# Designing a minibinder against phospholipase A2

Target, phospholipase A2: MKGLLTLAWFLAYSVPAVPGGLLELKSMIEKVTGKDALMSYGFYGCYCGWGGRGIPMDGTDWCCWMHDHCYGKLEKEGCNIRSQSYTYRVTRGLVICEIGSLCPMQLCSCDQKLAYCLKRNLRSYNPHYQYFPNIFCG

Starting binder: DESEEKKKALKHARRQLKFFIEEATIEGNPEEAAEFKEMLEILEEVMASGDEEAADELLLYFFYFHQFRLSHLQ

The predicted pose of the binder on its target:
Amino acid sequence: MKGLLTLAWFLAYSVPAVPGGLLELKSMIEKVTGKDALMSYGFYGCYCGWGGRGIPMDGTDWCCWMHDHCYGKLEKEGCNIRSQSYTYRVTRGLVICEIGSLCPMQLCSCDQKLAYCLKRNLRSYNPHYQYFPNIFCG
Amino acid sequence: DESEEKKKALKHARRQLKFFIEEATIEGNPEEAAEFKEMLEILEEVMASGDEEAADELLLYFFYFHQFRLSHLQ
């Protein structure tokens, strides 16, 4: 029963078991920041993960605001950000997006900017915002 | 521990979905409200089952899916 409902949900939204690009984003954040991406940033503040309204709570939240808008720009330009994967590597603390088609490169660039921004804001990371109720946004 | 952190995340996601359903309903967006209701039903079933693998998959999809819901700021 549960497997059928889960499958119906995924099929209804045309999302495979693991959407393209998400594993790359998660991996990149974790390699750059040292934090678990999903638990640390999946529900953070007003813009990390679930957000989309109000004034960002802090520097970490602003990183996510900018990333949301970076993705929005790509989607307007015709990139399928929800299914697009890319290749990248980390060398000596630097994220290297592999050269390729325009959409994978731009998606990787959006994620790269996020990962670096989150790292720059690690000092001010506030655990009180980790599971922030969006009712308090805006 | 990791299992307890996951439970916190699932409980938070449930609370957030209920809020988003109410918000979408008040704003007159029944399609969005229906999407959140479907997500809430699946979440509650996964929480009741205790299936940790299903929970991991669902949290990952919530992270990805919701990251871009408000990218409709076009």

All structures and outcomes here come from computation rather than measurement.

## Helix 1 and the binder's tail

In step 1, E5M with E23K reduced predicted binding. Binder E5 had hydrogen-bonded to target Q130 and Y131, and binder E23 had formed a salt bridge with target R53. Methionine is a poor hydrogen-bond partner and lysine would repel arginine, so either change could have been responsible. The variant had no reliable pose to inspect, and the starting binder remained the working design.

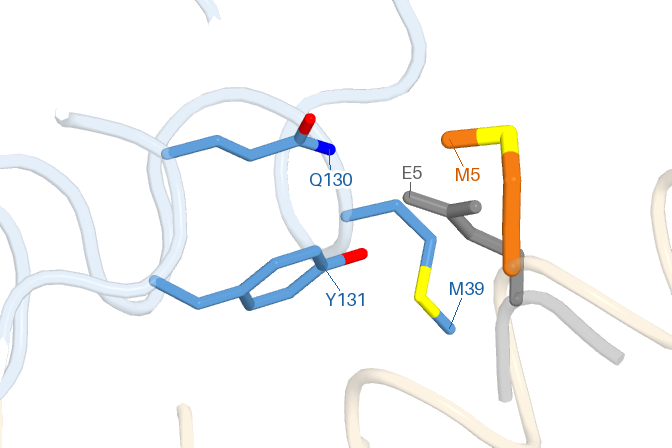
E5M beside target M39, Q130 and Y131, with the old side chain gray, the new one orange and target residues blue. Throughout, dashed lines are the polar contacts of just the one model drawn; only those that persist from model to model count as bonds in the text.

In step 2, H72K with L73Y had no effect on predicted binding. In the binder's tail, H72 had only grazed target R82, and K72 found no lasting partner. Y73 brushed target G51 and G52, where leucine had made no consistent contact. The pose shifted, gaining hydrogen bonds to target R82 and D68 but losing some helix 3 packing, perhaps an even trade. Neither mutation was kept.

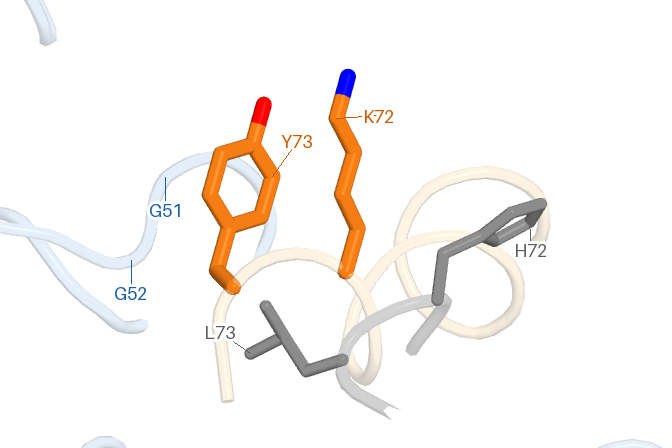
L73Y and H72K with target G51 and G52, the old binder overlaid on the new pose.

Step 3's binder, with Q16L and Y64E, was a weaker predicted hit than the working design and was dropped. Binder Q16 had lain against target W50 and P133 and hydrogen-bonded to N134, bonds that a leucine side chain cannot make. Binder Y64 had covered target P19 and L22 and bonded to the backbone of R82. With no dependable pose, the two losses could not be separated.

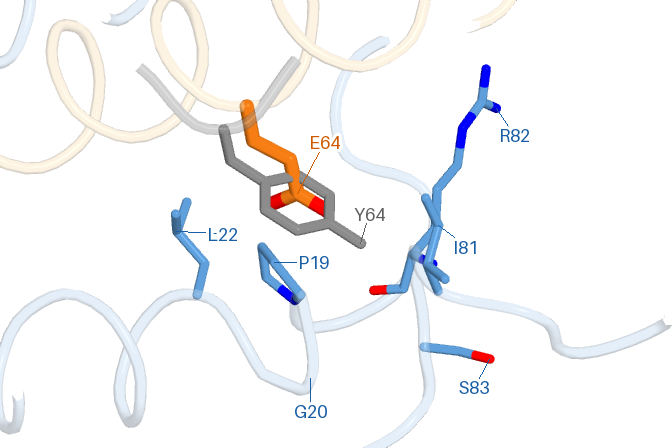
Y64E near target P19, L22, I81 and R82.

## Helix 3 and the edges of the interface

In step 4, F63W with H66M boosted predicted binding, and both entered the working design. Binder F63 had sat against target L22, L25, L38 and G42. The larger tryptophan gave up L25 but reached target K26 and A37, plausibly filling this mostly nonpolar surface better. Binder M66 kept histidine's contact with target W50, though not G49, and its flexible, nonpolar chain may suit that ring. The gain belonged to the pair.

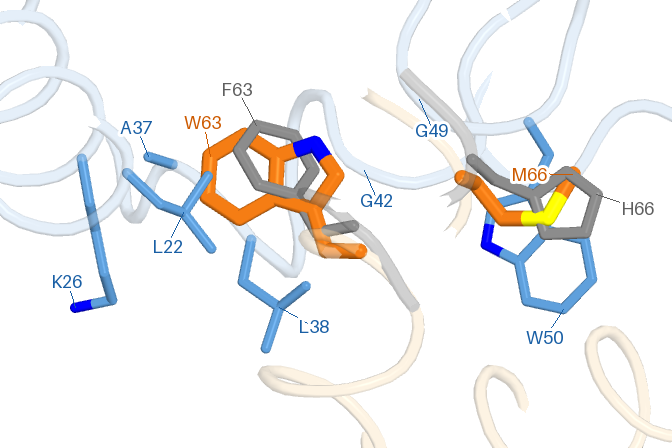
F63W and H66M among target L22, K26, A37, L38, G42 and W50.

In step 5, E5I with Q74E weakened predicted binding, and both were discarded. Binder I5 touched target M39 but lost glutamate's hydrogen bonds to Q130 and Y131. Binder position 74 made only glancing contacts before and after. The lost bonds seemed the likelier cause, consistent with step 1, although E5 was never mutated alone.

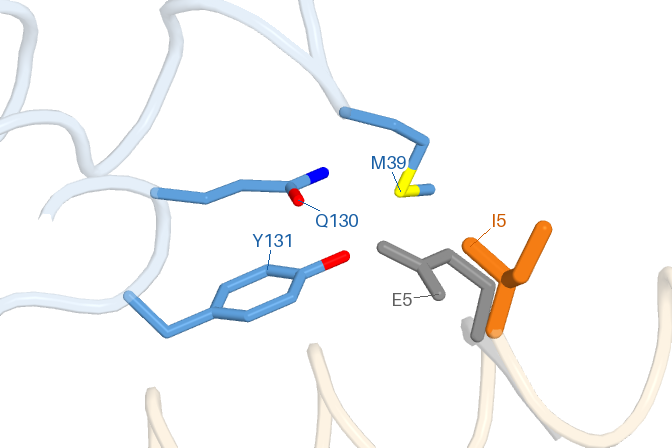
E5I beside target M39, Q130 and Y131.

Step 6's binder, with E23D and Y64F, was predicted to be comparable to the working design, which stayed unchanged. The shorter binder D23 still formed the salt bridge with target R53, and binder F64 still covered target P19 and L22. Neither glutamate's extra length nor tyrosine's hydroxyl appeared essential.

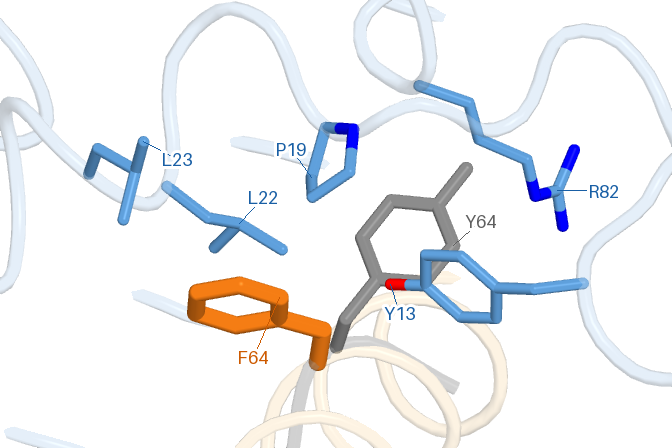
Y64F near target P19, L22, L23 and R82.

## Around target W50

In step 7, K7R with F20Y increased predicted binding, and both were carried forward. Binder position 7 had no persistent target contact with either residue. Binder F20 had rested on target W50 and N134; tyrosine kept the W50 contact and added a hydrogen bond to N134. A ring with a polar tip suits an aromatic surface bordered by an amide, making Y20 the more plausible contributor, though it was not isolated.

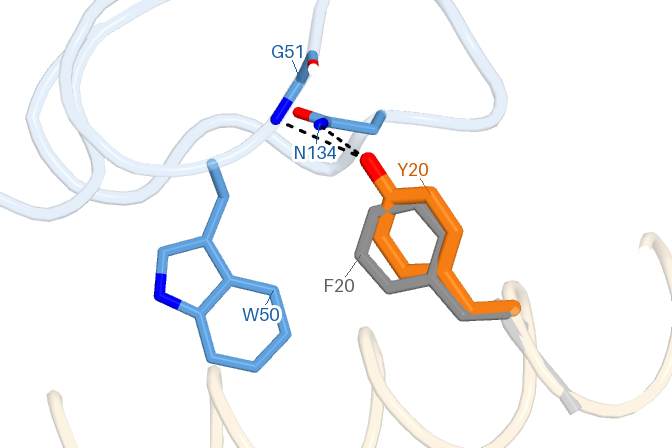
F20Y beside target W50, G51 and N134.

In step 8, Y61W with F62V had no effect on predicted binding and was not retained. Binder W61 extended tyrosine's contact with target V15 to V18 and P19, while the smaller binder V62 still touched target W50. Either both changes mattered little or added bulk at one site offset its loss at the other.

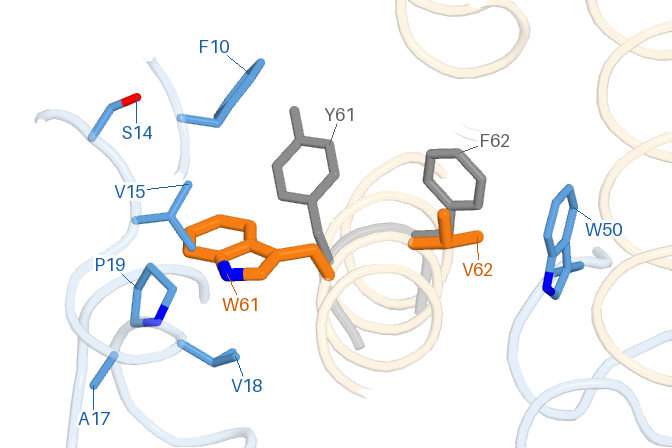
Y61W and F62V with target V15, V18, P19 and W50.

## The tail and its neighboring helices

Step 9's binder, with E45K and H72T, was a comparable predicted hit, so the working design stood. In binder helix 2, K45 lost glutamate's contact with target L4. Binder T72 only skimmed target E75, to which histidine had hydrogen-bonded. Neither original interaction seemed to contribute much.

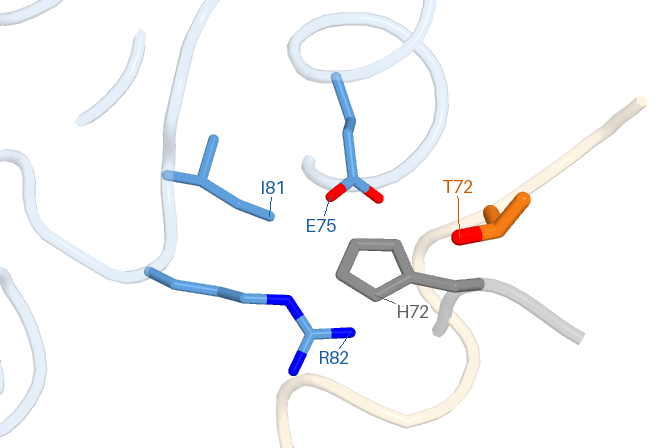
H72T near target E75, I81 and R82.

In step 10, L59A with Q67E sharply reduced predicted binding and was rejected. No trustworthy pose emerged. Binder L59 had only grazed target L38, M39 and F43, and binder Q67 had lightly touched target G49, H67, D68 and Y71. Such faint contacts did not explain so large a drop. Glutamate may have been repelled by target D68, or alanine may have loosened the binder's own core.

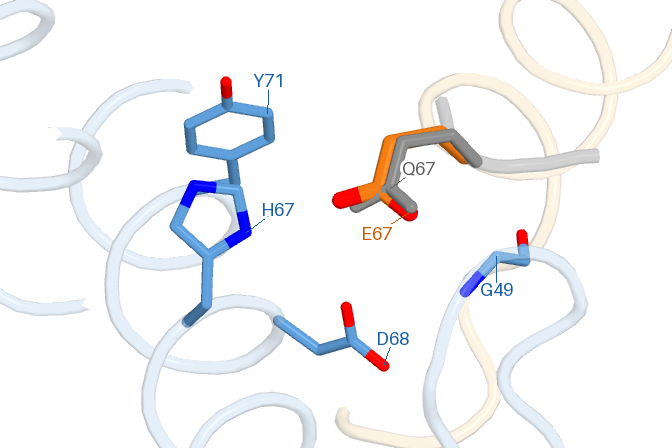
Q67E near target G49, H67, D68 and Y71.

In step 11, I42Q with H72K greatly improved predicted binding, and both joined the working design. Binder position 42 had no stable target contact before or after. As the pose shifted, binder K72 left histidine's partner, target E75, to form a salt bridge with target D68 and hydrogen bonds to the backbone of Y47, G49 and W50. A long side chain ending in a positive charge suits such a cluster of oxygen atoms. Binder E27 also gained a salt bridge with target R53.

K72 offered the clearest explanation, but it had made none of these contacts in step 2. Any benefit apparently depended on the surrounding sequence, possibly including Q42.

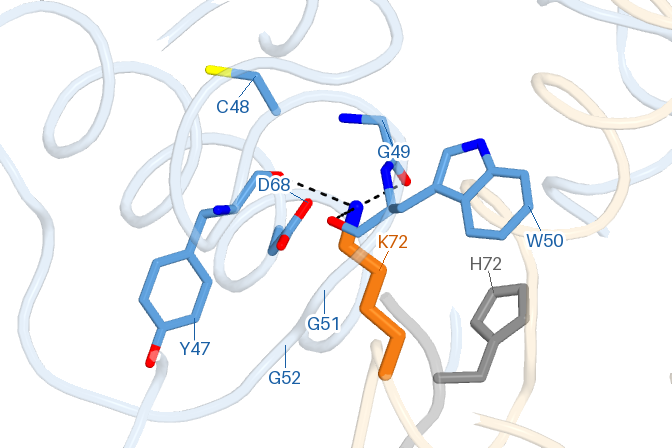
H72K with target Y47, G49, W50 and D68, the old binder overlaid on the new pose.

## Helix 1 against target F43

Step 12's binder, with A9G and A13V, was predicted to match the working design and was set aside. Binder A9 had nestled against target M39, F43 and Y131, whereas glycine made only slight contact. Binder V13 kept alanine's contact with target W50 and added F43, perhaps replacing the nonpolar surface lost one helical turn away.

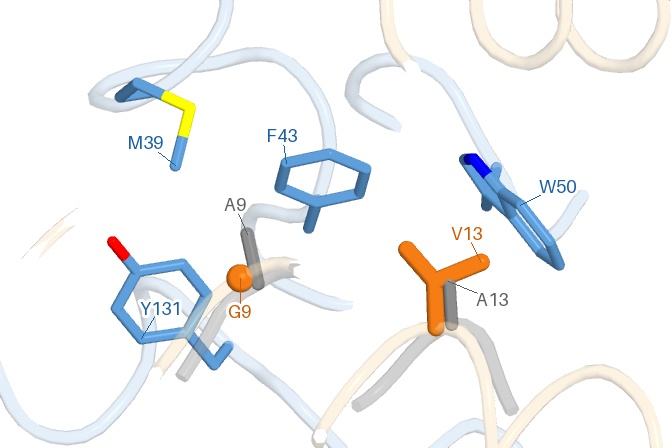
A9G and A13V among target M39, F43, W50 and Y131.

## Along helices 2 and 3

In step 13, E57K with L60P greatly reduced predicted binding, and neither was kept. Binder K57 reached target Y13, where glutamate had lacked a regular partner. Binder P60 touched target L38 instead of leucine's partner, K26, and binder W63 lost target G49. These modest changes hardly accounted for the drop. Proline cannot donate a backbone hydrogen bond, so distortion of helix 3 was a reasonable suspicion.

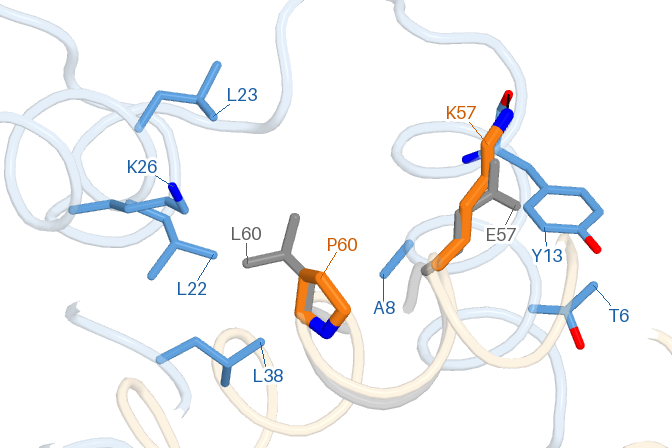
L60P and E57K near target Y13, L22, K26 and L38.

In step 14, Q42R with E57N had no effect on predicted binding, and the working design stayed. Neither original residue had engaged the target consistently. Binder R42 lay against target W9 and F10 and hydrogen-bonded to the backbone of S14, while binder N57 touched target V15. Extra contacts with this N-terminal stretch brought no evident benefit.

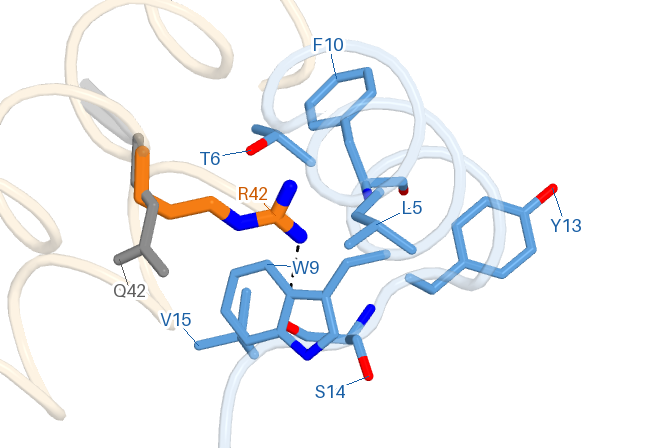
Q42R near target W9, F10 and S14.

Step 15's binder, with L60I and Y64E, was a comparable predicted hit and was not adopted. Binder I60 lost the contact with target K26 and only brushed L22 and L38. Binder E64 still touched target P19 and L22 but lost the hydrogen bond to R82. This tolerance cast suspicion on Q16L in step 3, although the background had since changed.

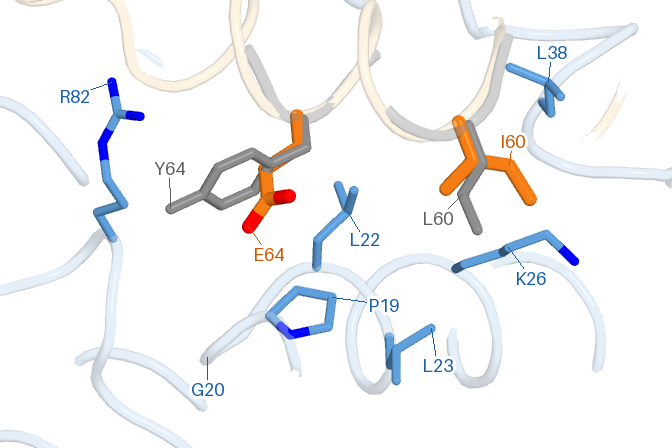
Y64E and L60I near target P19, L22, K26, L38 and R82.

In step 16, Q67I with F68V reduced predicted binding, and both were discarded. Binder I67 touched target Y71 but lost glutamine's hydrogen bond to D68. Binder F68 had spanned target L22, Y71, I81 and R82, whereas valine reached only R82. The pose also shifted. The missing bond, the smaller side chain or both could have explained the decline.

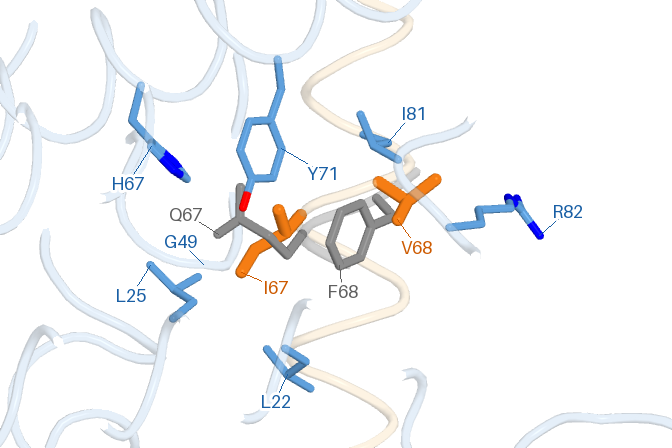
F68V and Q67I among target L22, H67, Y71, I81 and R82.

## The whole interface

The best design came from step 11 and was predicted to bind far better than the start. It carried K7R, F20Y, I42Q, F63W, H66M and H72K.

Final binder: DESEEKRKALKHARRQLKFYIEEATIEGNPEEAAEFKEMLEQLEEVMASGDEEAADELLLYFWYFMQFRLSKLQ

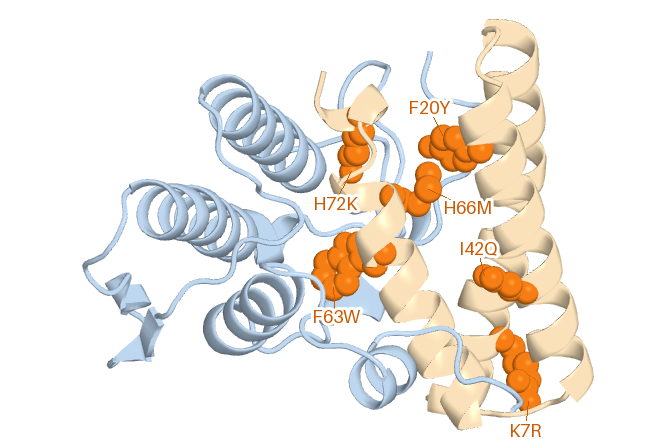
The final complex, with the target pale blue, the binder pale orange and side chains that differ from the start as orange spheres.

Because mutations came in pairs, individual preferences remain inferences. On binder helix 1, the predictions favor hydrogen-bonding side chains at 5 and 16, facing target Q130, Y131 and N134. They also favor tyrosine at 20, between target W50 and N134, and an acid at 23, opposite target R53.

On binder helix 3, they favor tryptophan at 63 against target L22 and L38, methionine at 66 against W50, glutamine at 67 beside D68, and a large aromatic at 68 near Y71 and I81. In the tail, they favor lysine at 72, provided it can reach target D68 and the backbone of Y47, G49 and W50.

The predictions argue against nonpolar replacements for binder E5 or Q16, a positive charge at 23, a negative charge at 67, shrinking L59 or F68, and proline within helix 3. Extra contacts with the target's N-terminal stretch offered no predicted gain.